Side-chain replacements in a minibinder for a LOB domain protein

The target was a LOB domain-containing protein from Pentapetalae: MDPTICAACKYLRRKCPQDCILAPYFPSSNPQRFACVHKIFGASNVTKMLQQVPGHLRAEAAECISYEATARVQDPVYGCVGIITQLQQQITQIHSEIMKIKGEMVAHRSAHPQHLPSPQPQGEPSWFSSTHRQEQDNFQSDKHLSGNF

The starting binder had 69 residues: SEEMLEEVLAMLVLMRFFYESRKESVEEKDEEGGLTEEQLEFAEEVLEVMEEEIEELEEEYEELEEMLQ

Structure prediction before any mutation:
């Protein structure tokens, strides 16, 4: 681990500040990870995106964009086609999460629920790893999008 | 819960980020002459529908955030 300069700042040939938002997620030990992310998204766009993400969730966001960028570098033709299926799945997941929150609000107002933390043995759901779910979609809309993009 | 709300925010931010990147990819492919007019028109229609859906989710998130204050 080299805390002096991260892969992003080394690639961009700039000074790496101690509060560099990219440093925790792009260590100098893996320079190709940032090279892919920079090629696909650009450092400015990644910085803006991470700033909008809550800090404790930024590592997962960085993993998601790193996986996506690596896949697009290795297979730029199929990356364009698969995007729409992934976005549709993400929209469905987000809508489902919003419905869950609305359901909790109704239950909370009705029951004055106890403030016991739920004993959930599993960690965070892997919703940021939508790129891990590359096998299928719940819609047939991928067939409508099979053009070469 | 505020924890679930933060996860939804992160997912929306990431989804918008991927959408914008893919829109730029279609524009770059078009500039290279790699798309027929039919392919470009189809891609633009799909991207427009998806942006509308993303905007609706972002509005729902904002309403939910206000309700939880």
């Amino acid at each position: 681990m080299d805390p002096t300069i991260c892969a992003a700042c080394k690639y961009l040939r700039r000074k790496c500040p101690q509060d560099c938002i990219l440093a925790p997620y792009f260590p100098s030990s893996n320079p190709q990870r940032f090279a892919c992310v920079h090629k696909i998204f650009g450092a400015s766009n990644v910085t803006k995106m991470l700033q909008q993400v809550p800090g404790h969730l930024r590592a997962e966001a960085a993993e998601c964009i790193s996986y996506e960028a690596t896949a697009r570098v290795q297979d730029p033709v199929y990356g364009c086609v698969g995007i729409i299926t992934q976005l549709q799945q993400q929209i469905t997941q987000i809508h489902s999460e919003i419905m869950k929150i609305k359901g909790e609000m109704v239950a909370h107002r009705s029951a004055h629920p106890q403030h016991l933390p739920s004993p959930q043995p599993q960690g965070e759901p892997s919703w940021f790893s939508s790129t891990h779910r590359q096998e299928q979609d719940n819609f047939q809309s991928d067939k409508h999008l099979s053009g070469n993009f | 819960s505020e924890e679930m709300l933060e996860e939804v925010l992160a997912m929306l931010v990431l989804m918008r980020f991927f959408y914008e990147s893919r829109k730029e990819s279609v524009e770059e492919k078009d500039e290279e002459g790699g798309l027929t007019e039919e392919q470009l028109e189809f891609a633009e229609e799909v991207l427009e529908v998806m942006e509308e859906e993303i905007e609706e989710l972002e509005e729902e998130y904002e309403e939910l955030e206000e309700m939880l204050q």

The site was largely helical. One patch included target F41, M49, C64 and I65, beside loop residues W127 and F128; another ran along the helix bearing target I84, L87, I91 and I94. The binder's first helix reached both patches, and its second lay along the latter. All structures and effects described here were computed, not measured. Each candidate was compared with its parent, the best design up to that point.

R22H+L68D was predicted to be neutral. In the first helix, binder R22 had formed a salt bridge with target E68 but lay near the like-charged R72; histidine only grazed R72 and C80. In the second, aspartate lost binder L68's contact with target M105. The pose shifted, and relief of repulsion may have offset the losses. Neither replacement was kept.

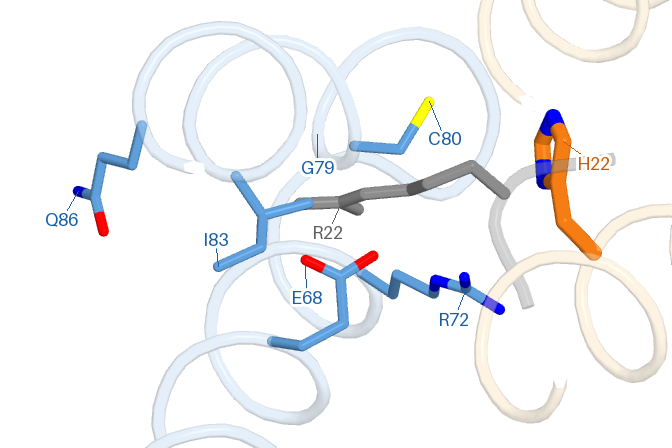
R22H near target E68, R72 and C80, with the old side chain in gray, the new in orange and target residues in blue. Dashes in these pictures mark polar contacts in a single prediction; the text follows the consensus of the predictions, so the two can differ.

L5I+L14I also left predicted binding about the same. Binder I5 met target I101, which leucine had scarcely reached. Binder I14 exchanged target M49 and C64 for A61 and W127 while keeping F128. Both first-helix positions stayed hydrophobic, plausibly trading one fit for a similar one, and the parent was retained.

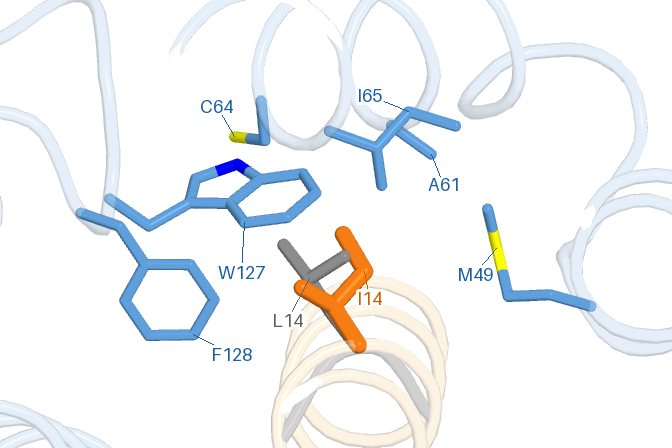
L14I among target M49, A61, C64, W127 and F128.

M4L gave a better predicted binder and became the parent. Near the binder's N terminus, methionine had rested against target I101 and E104, whereas the shorter, branched leucine lay against E97. The pose shifted, bringing binder M11 to target Q90 and binder M15 to target L87. Similar changes had accompanied R22H+L68D without benefit, so the contacts alone did not explain the gain.

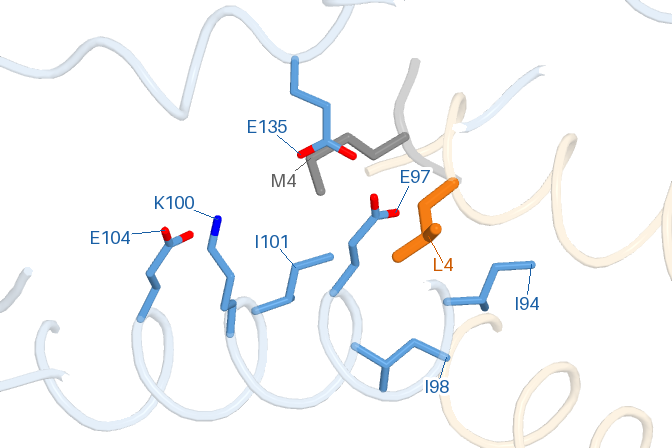
M4L beside target E97, I101 and E104.

E6D+F17Y was predicted to bind more tightly and was carried forward. Binder D6 stayed against target P54 and H56, while the hydrogen bond to H56 passed to binder E3. Further along the first helix, Y17 kept target N45 and M49, left F41, V46 and I65, reached K48 and hydrogen-bonded to Q52. A ring with a hydroxyl seemed suited to this partly polar edge, although neither replacement was tested alone.

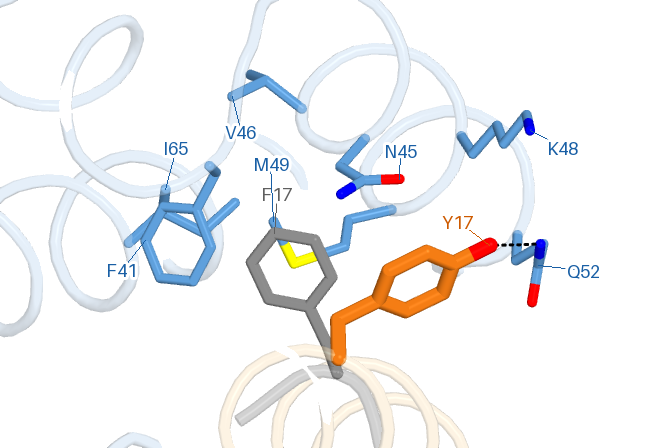
F17Y with target N45, K48, M49 and Q52.

V46A was predicted to be deleterious and was discarded. Alanine still touched target I84 from the second helix, but the pose shifted, and binder Q39 and F42 lost their hold on the target loop at V77 and Y78. The larger valine may have helped seat this part of the helix.

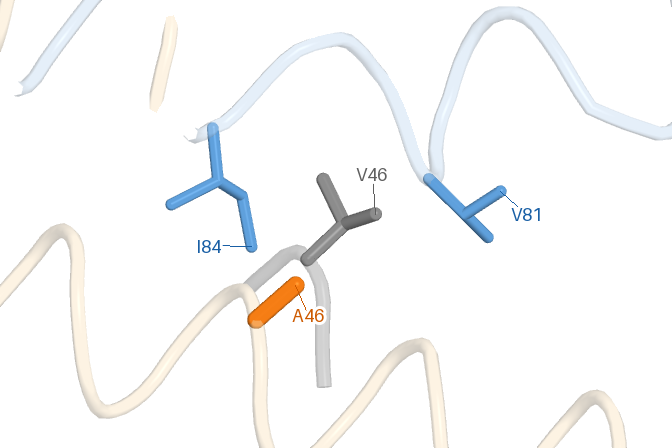
V46A next to target V81 and I84.

K29M+E55A made no appreciable predicted difference, and the parent stood. Binder K29, late in the first helix, had only brushed target P76; methionine settled against P76 and V77. Binder position 55 had no lasting target contact with either side chain. The added nonpolar contact at the periphery apparently counted for little.

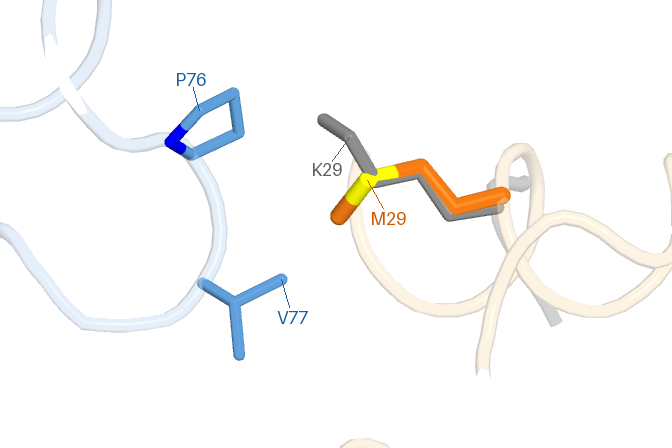
K29M at target P76 and V77.

M15I yielded a poorer predicted binder and was dropped. Binder M15 had bridged target L87 and W127. Isoleucine kept L87 and added Q90, I91 and I94, but lost W127. The pose shifted, separating binder Q39 and F42 from target V77. A long, flexible side chain may have fitted here better than a β-branched one, even though it had fewer neighbors.

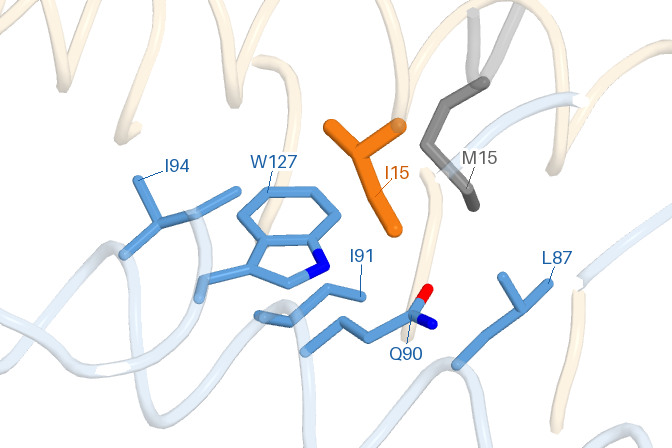
M15I among target L87, Q90, I91, I94 and W127.

For R22Y+E56Q, predicted binding was essentially unchanged. Tyrosine removed the like-charge pairing with target R72, lay against R72, V77 and C80, and hydrogen-bonded to the V77 backbone. However, neighboring binder S21 lost hydrogen bonds to target I40 and R72, perhaps cancelling any gain. Binder Q56 touched target I91 as glutamate had. The pair was not adopted.

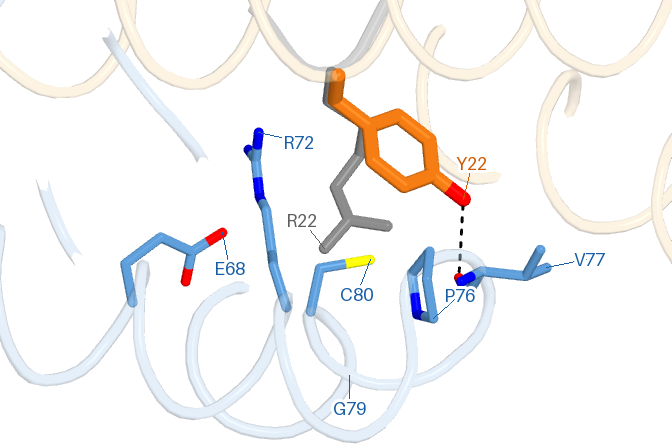
R22Y with target R72, V77 and C80.

Q39E was neutral in the prediction and was set aside. Early in the second helix, glutamate preserved glutamine's contact with target V77 and added Y78. The side chains are similar in size, and the new charge formed no salt bridge.

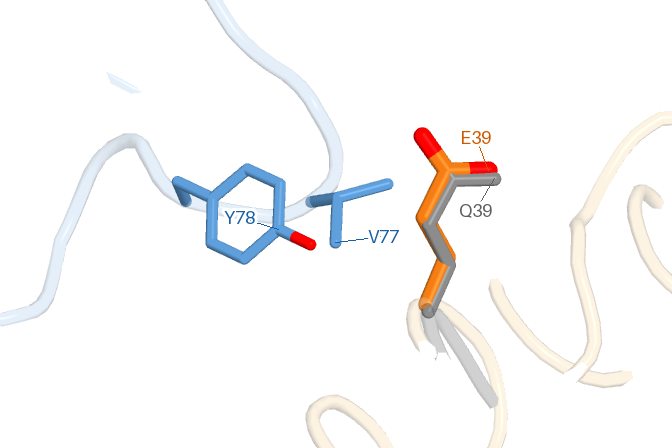
Q39E beside target V77 and Y78.

E7Q likewise had no clear predicted effect, leaving the parent in place. Binder E7 had only skimmed target L57, F128 and S129, and glutamine skimmed L57 alone. With so little contact, the charge probably mattered little.

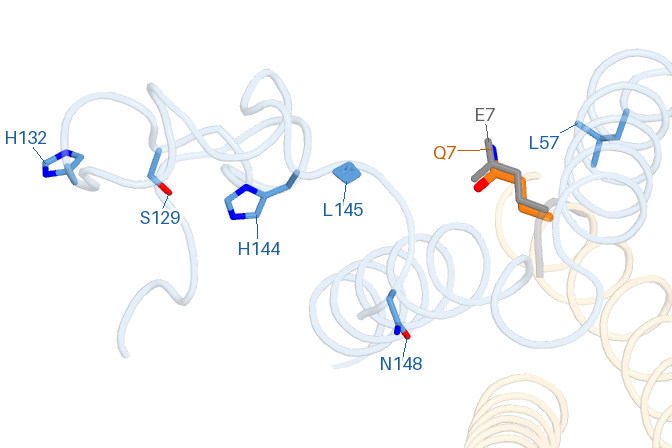
E7Q near target L57 and S129.

V46A+E53I was predicted to bind about as well as the parent, which was retained. Binder A46 made only marginal contact with target C80 and I84. Two turns along, I53 kept glutamate's contacts with target L87, Q88 and I91 and extended to I84. Since V46A alone had been unfavorable, isoleucine may have compensated by covering the hydrophobic surface that alanine left.

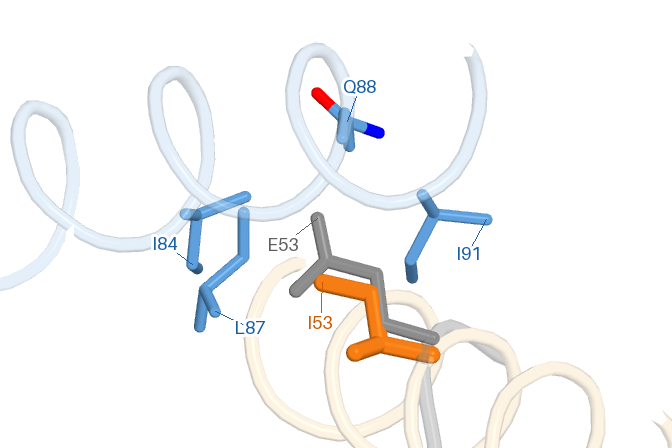
E53I against target I84, L87, Q88 and I91.

E53R was predicted to be neutral and was not kept. Arginine lay along the same target L87, Q88 and I91 and added a hydrogen bond to Q88, while binder F42 lost target V77. Tolerance of either charge suggested that the aliphatic stem mattered more here than the tip.

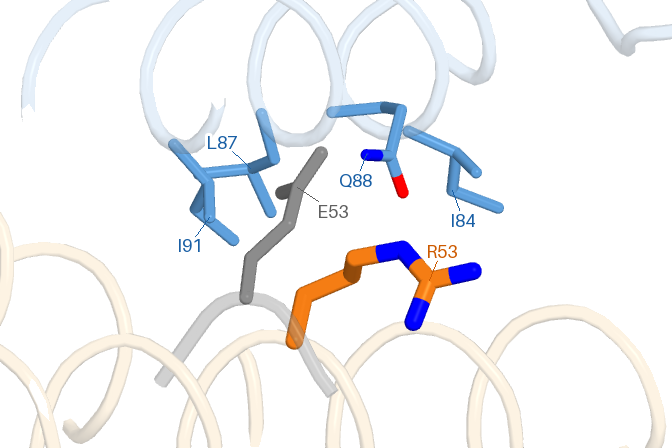
E53R alongside target L87, Q88 and I91.

L9F neither raised nor lowered predicted binding appreciably, so leucine stayed. Binder L9 had rested on target P54, whereas the larger ring barely reached Q52 and P54. This edge of the first helix seemed to offer no pocket for extra bulk.

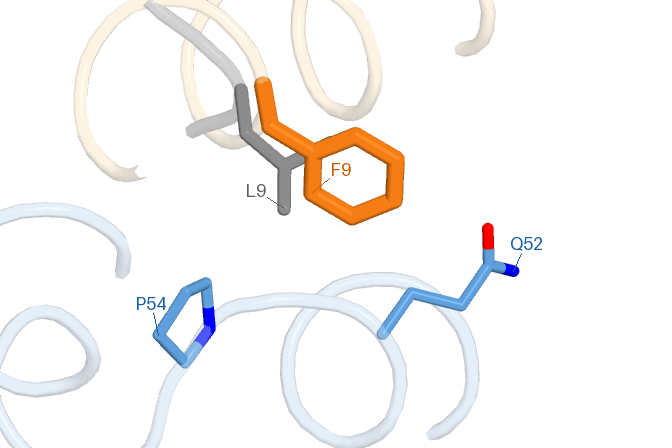
L9F near target Q52 and P54.

M11R+L14F was predicted to bind far more weakly and was rejected. Binder M11 had contacted target L87, I94, W127 and F128; arginine kept only I94 and hydrogen-bonded to Q90. Binder L14 had nestled among target M49, A61, C64, I65 and F128; phenylalanine kept only A61 and C64. The pose shifted. A charge in a hydrophobic cluster, an oversized ring or both could have been responsible.

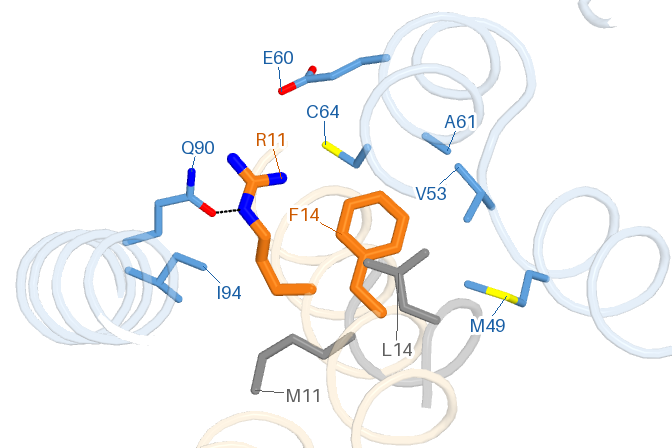
M11R and L14F with target M49, A61, C64, Q90 and I94.

With K29L+E56R, predicted binding stayed level and the parent was unchanged. Binder L29 grazed target P76 as lysine had, and binder R56 met target I91 despite the reversed charge. A new hydrogen bond from binder E60 to target H95 brought no evident benefit.

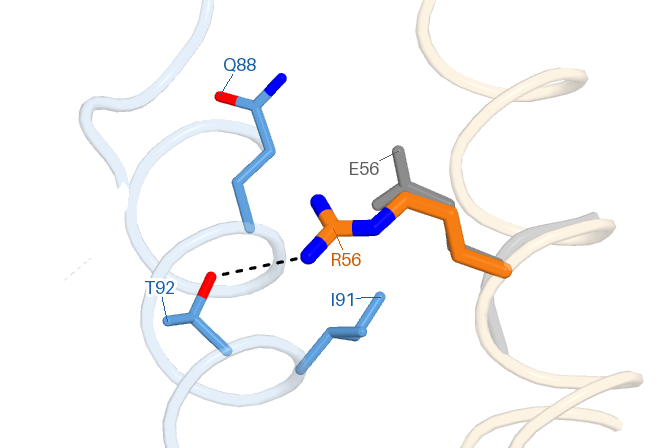
E56R near target Q88, I91 and T92.

E3Q was predicted to be neutral and was not adopted. Glutamine lost binder E3's hydrogen bond to target H56 and only brushed S130. Binder D6 took over the bond, which may explain why the loss was tolerated.

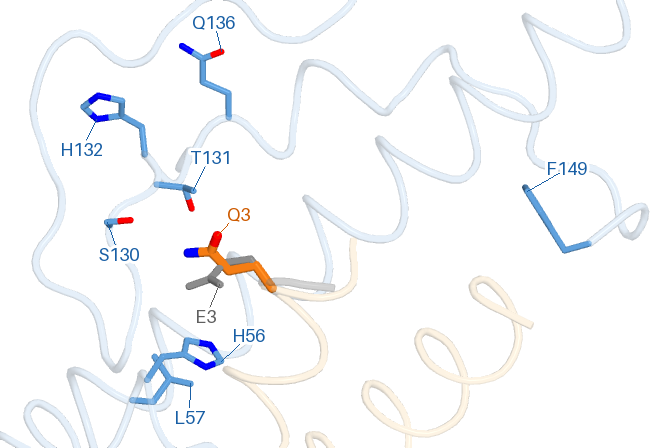
E3Q with target H56 and S130.

The best design overall carried M4L+E6D+F17Y. It was a far better predicted binder than the starting design, with a confidently modelled interface: SEELLDEVLAMLVLMRYFYESRKESVEEKDEEGGLTEEQLEFAEEVLEVMEEEIEELEEEYEELEEMLQ

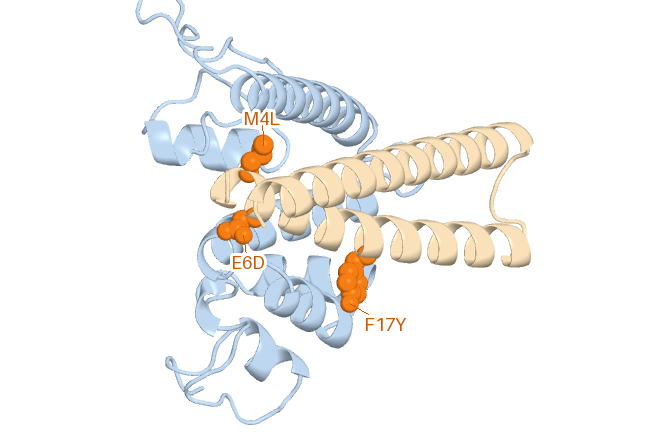
The final complex, with the target in pale blue, the binder in pale orange and side chains that differ from the start as orange spheres.

The predictions favored a hydrophobic center on the binder's first helix: methionine at 11 and 15 against target L87 and W127, an aliphatic residue at 14 by target A61 and F128, and the unvaried F18 against target F41 and I65. Leucine was preferred to methionine at binder 4. At the polar edge, they favored binder Y17, bonded to target Q52, together with D6, with an acidic side chain at 3 or 6 bonding to target H56.

On the second helix, the predictions favored nonpolar cover for target I84, from binder V46 or possibly I53, with binder F42 against the target's V77 loop. Binder 53 and 56 accepted either charge beside target I91, and replacements at binder 7, 9, 22, 29 and 39 offered no clear gain. The changes to avoid were β-branching at binder 15, shrinking 46 without compensation, and combining a charge at 11 with an aromatic ring at 14. Each came with a shifted pose and weaker predicted binding, even where new contacts formed.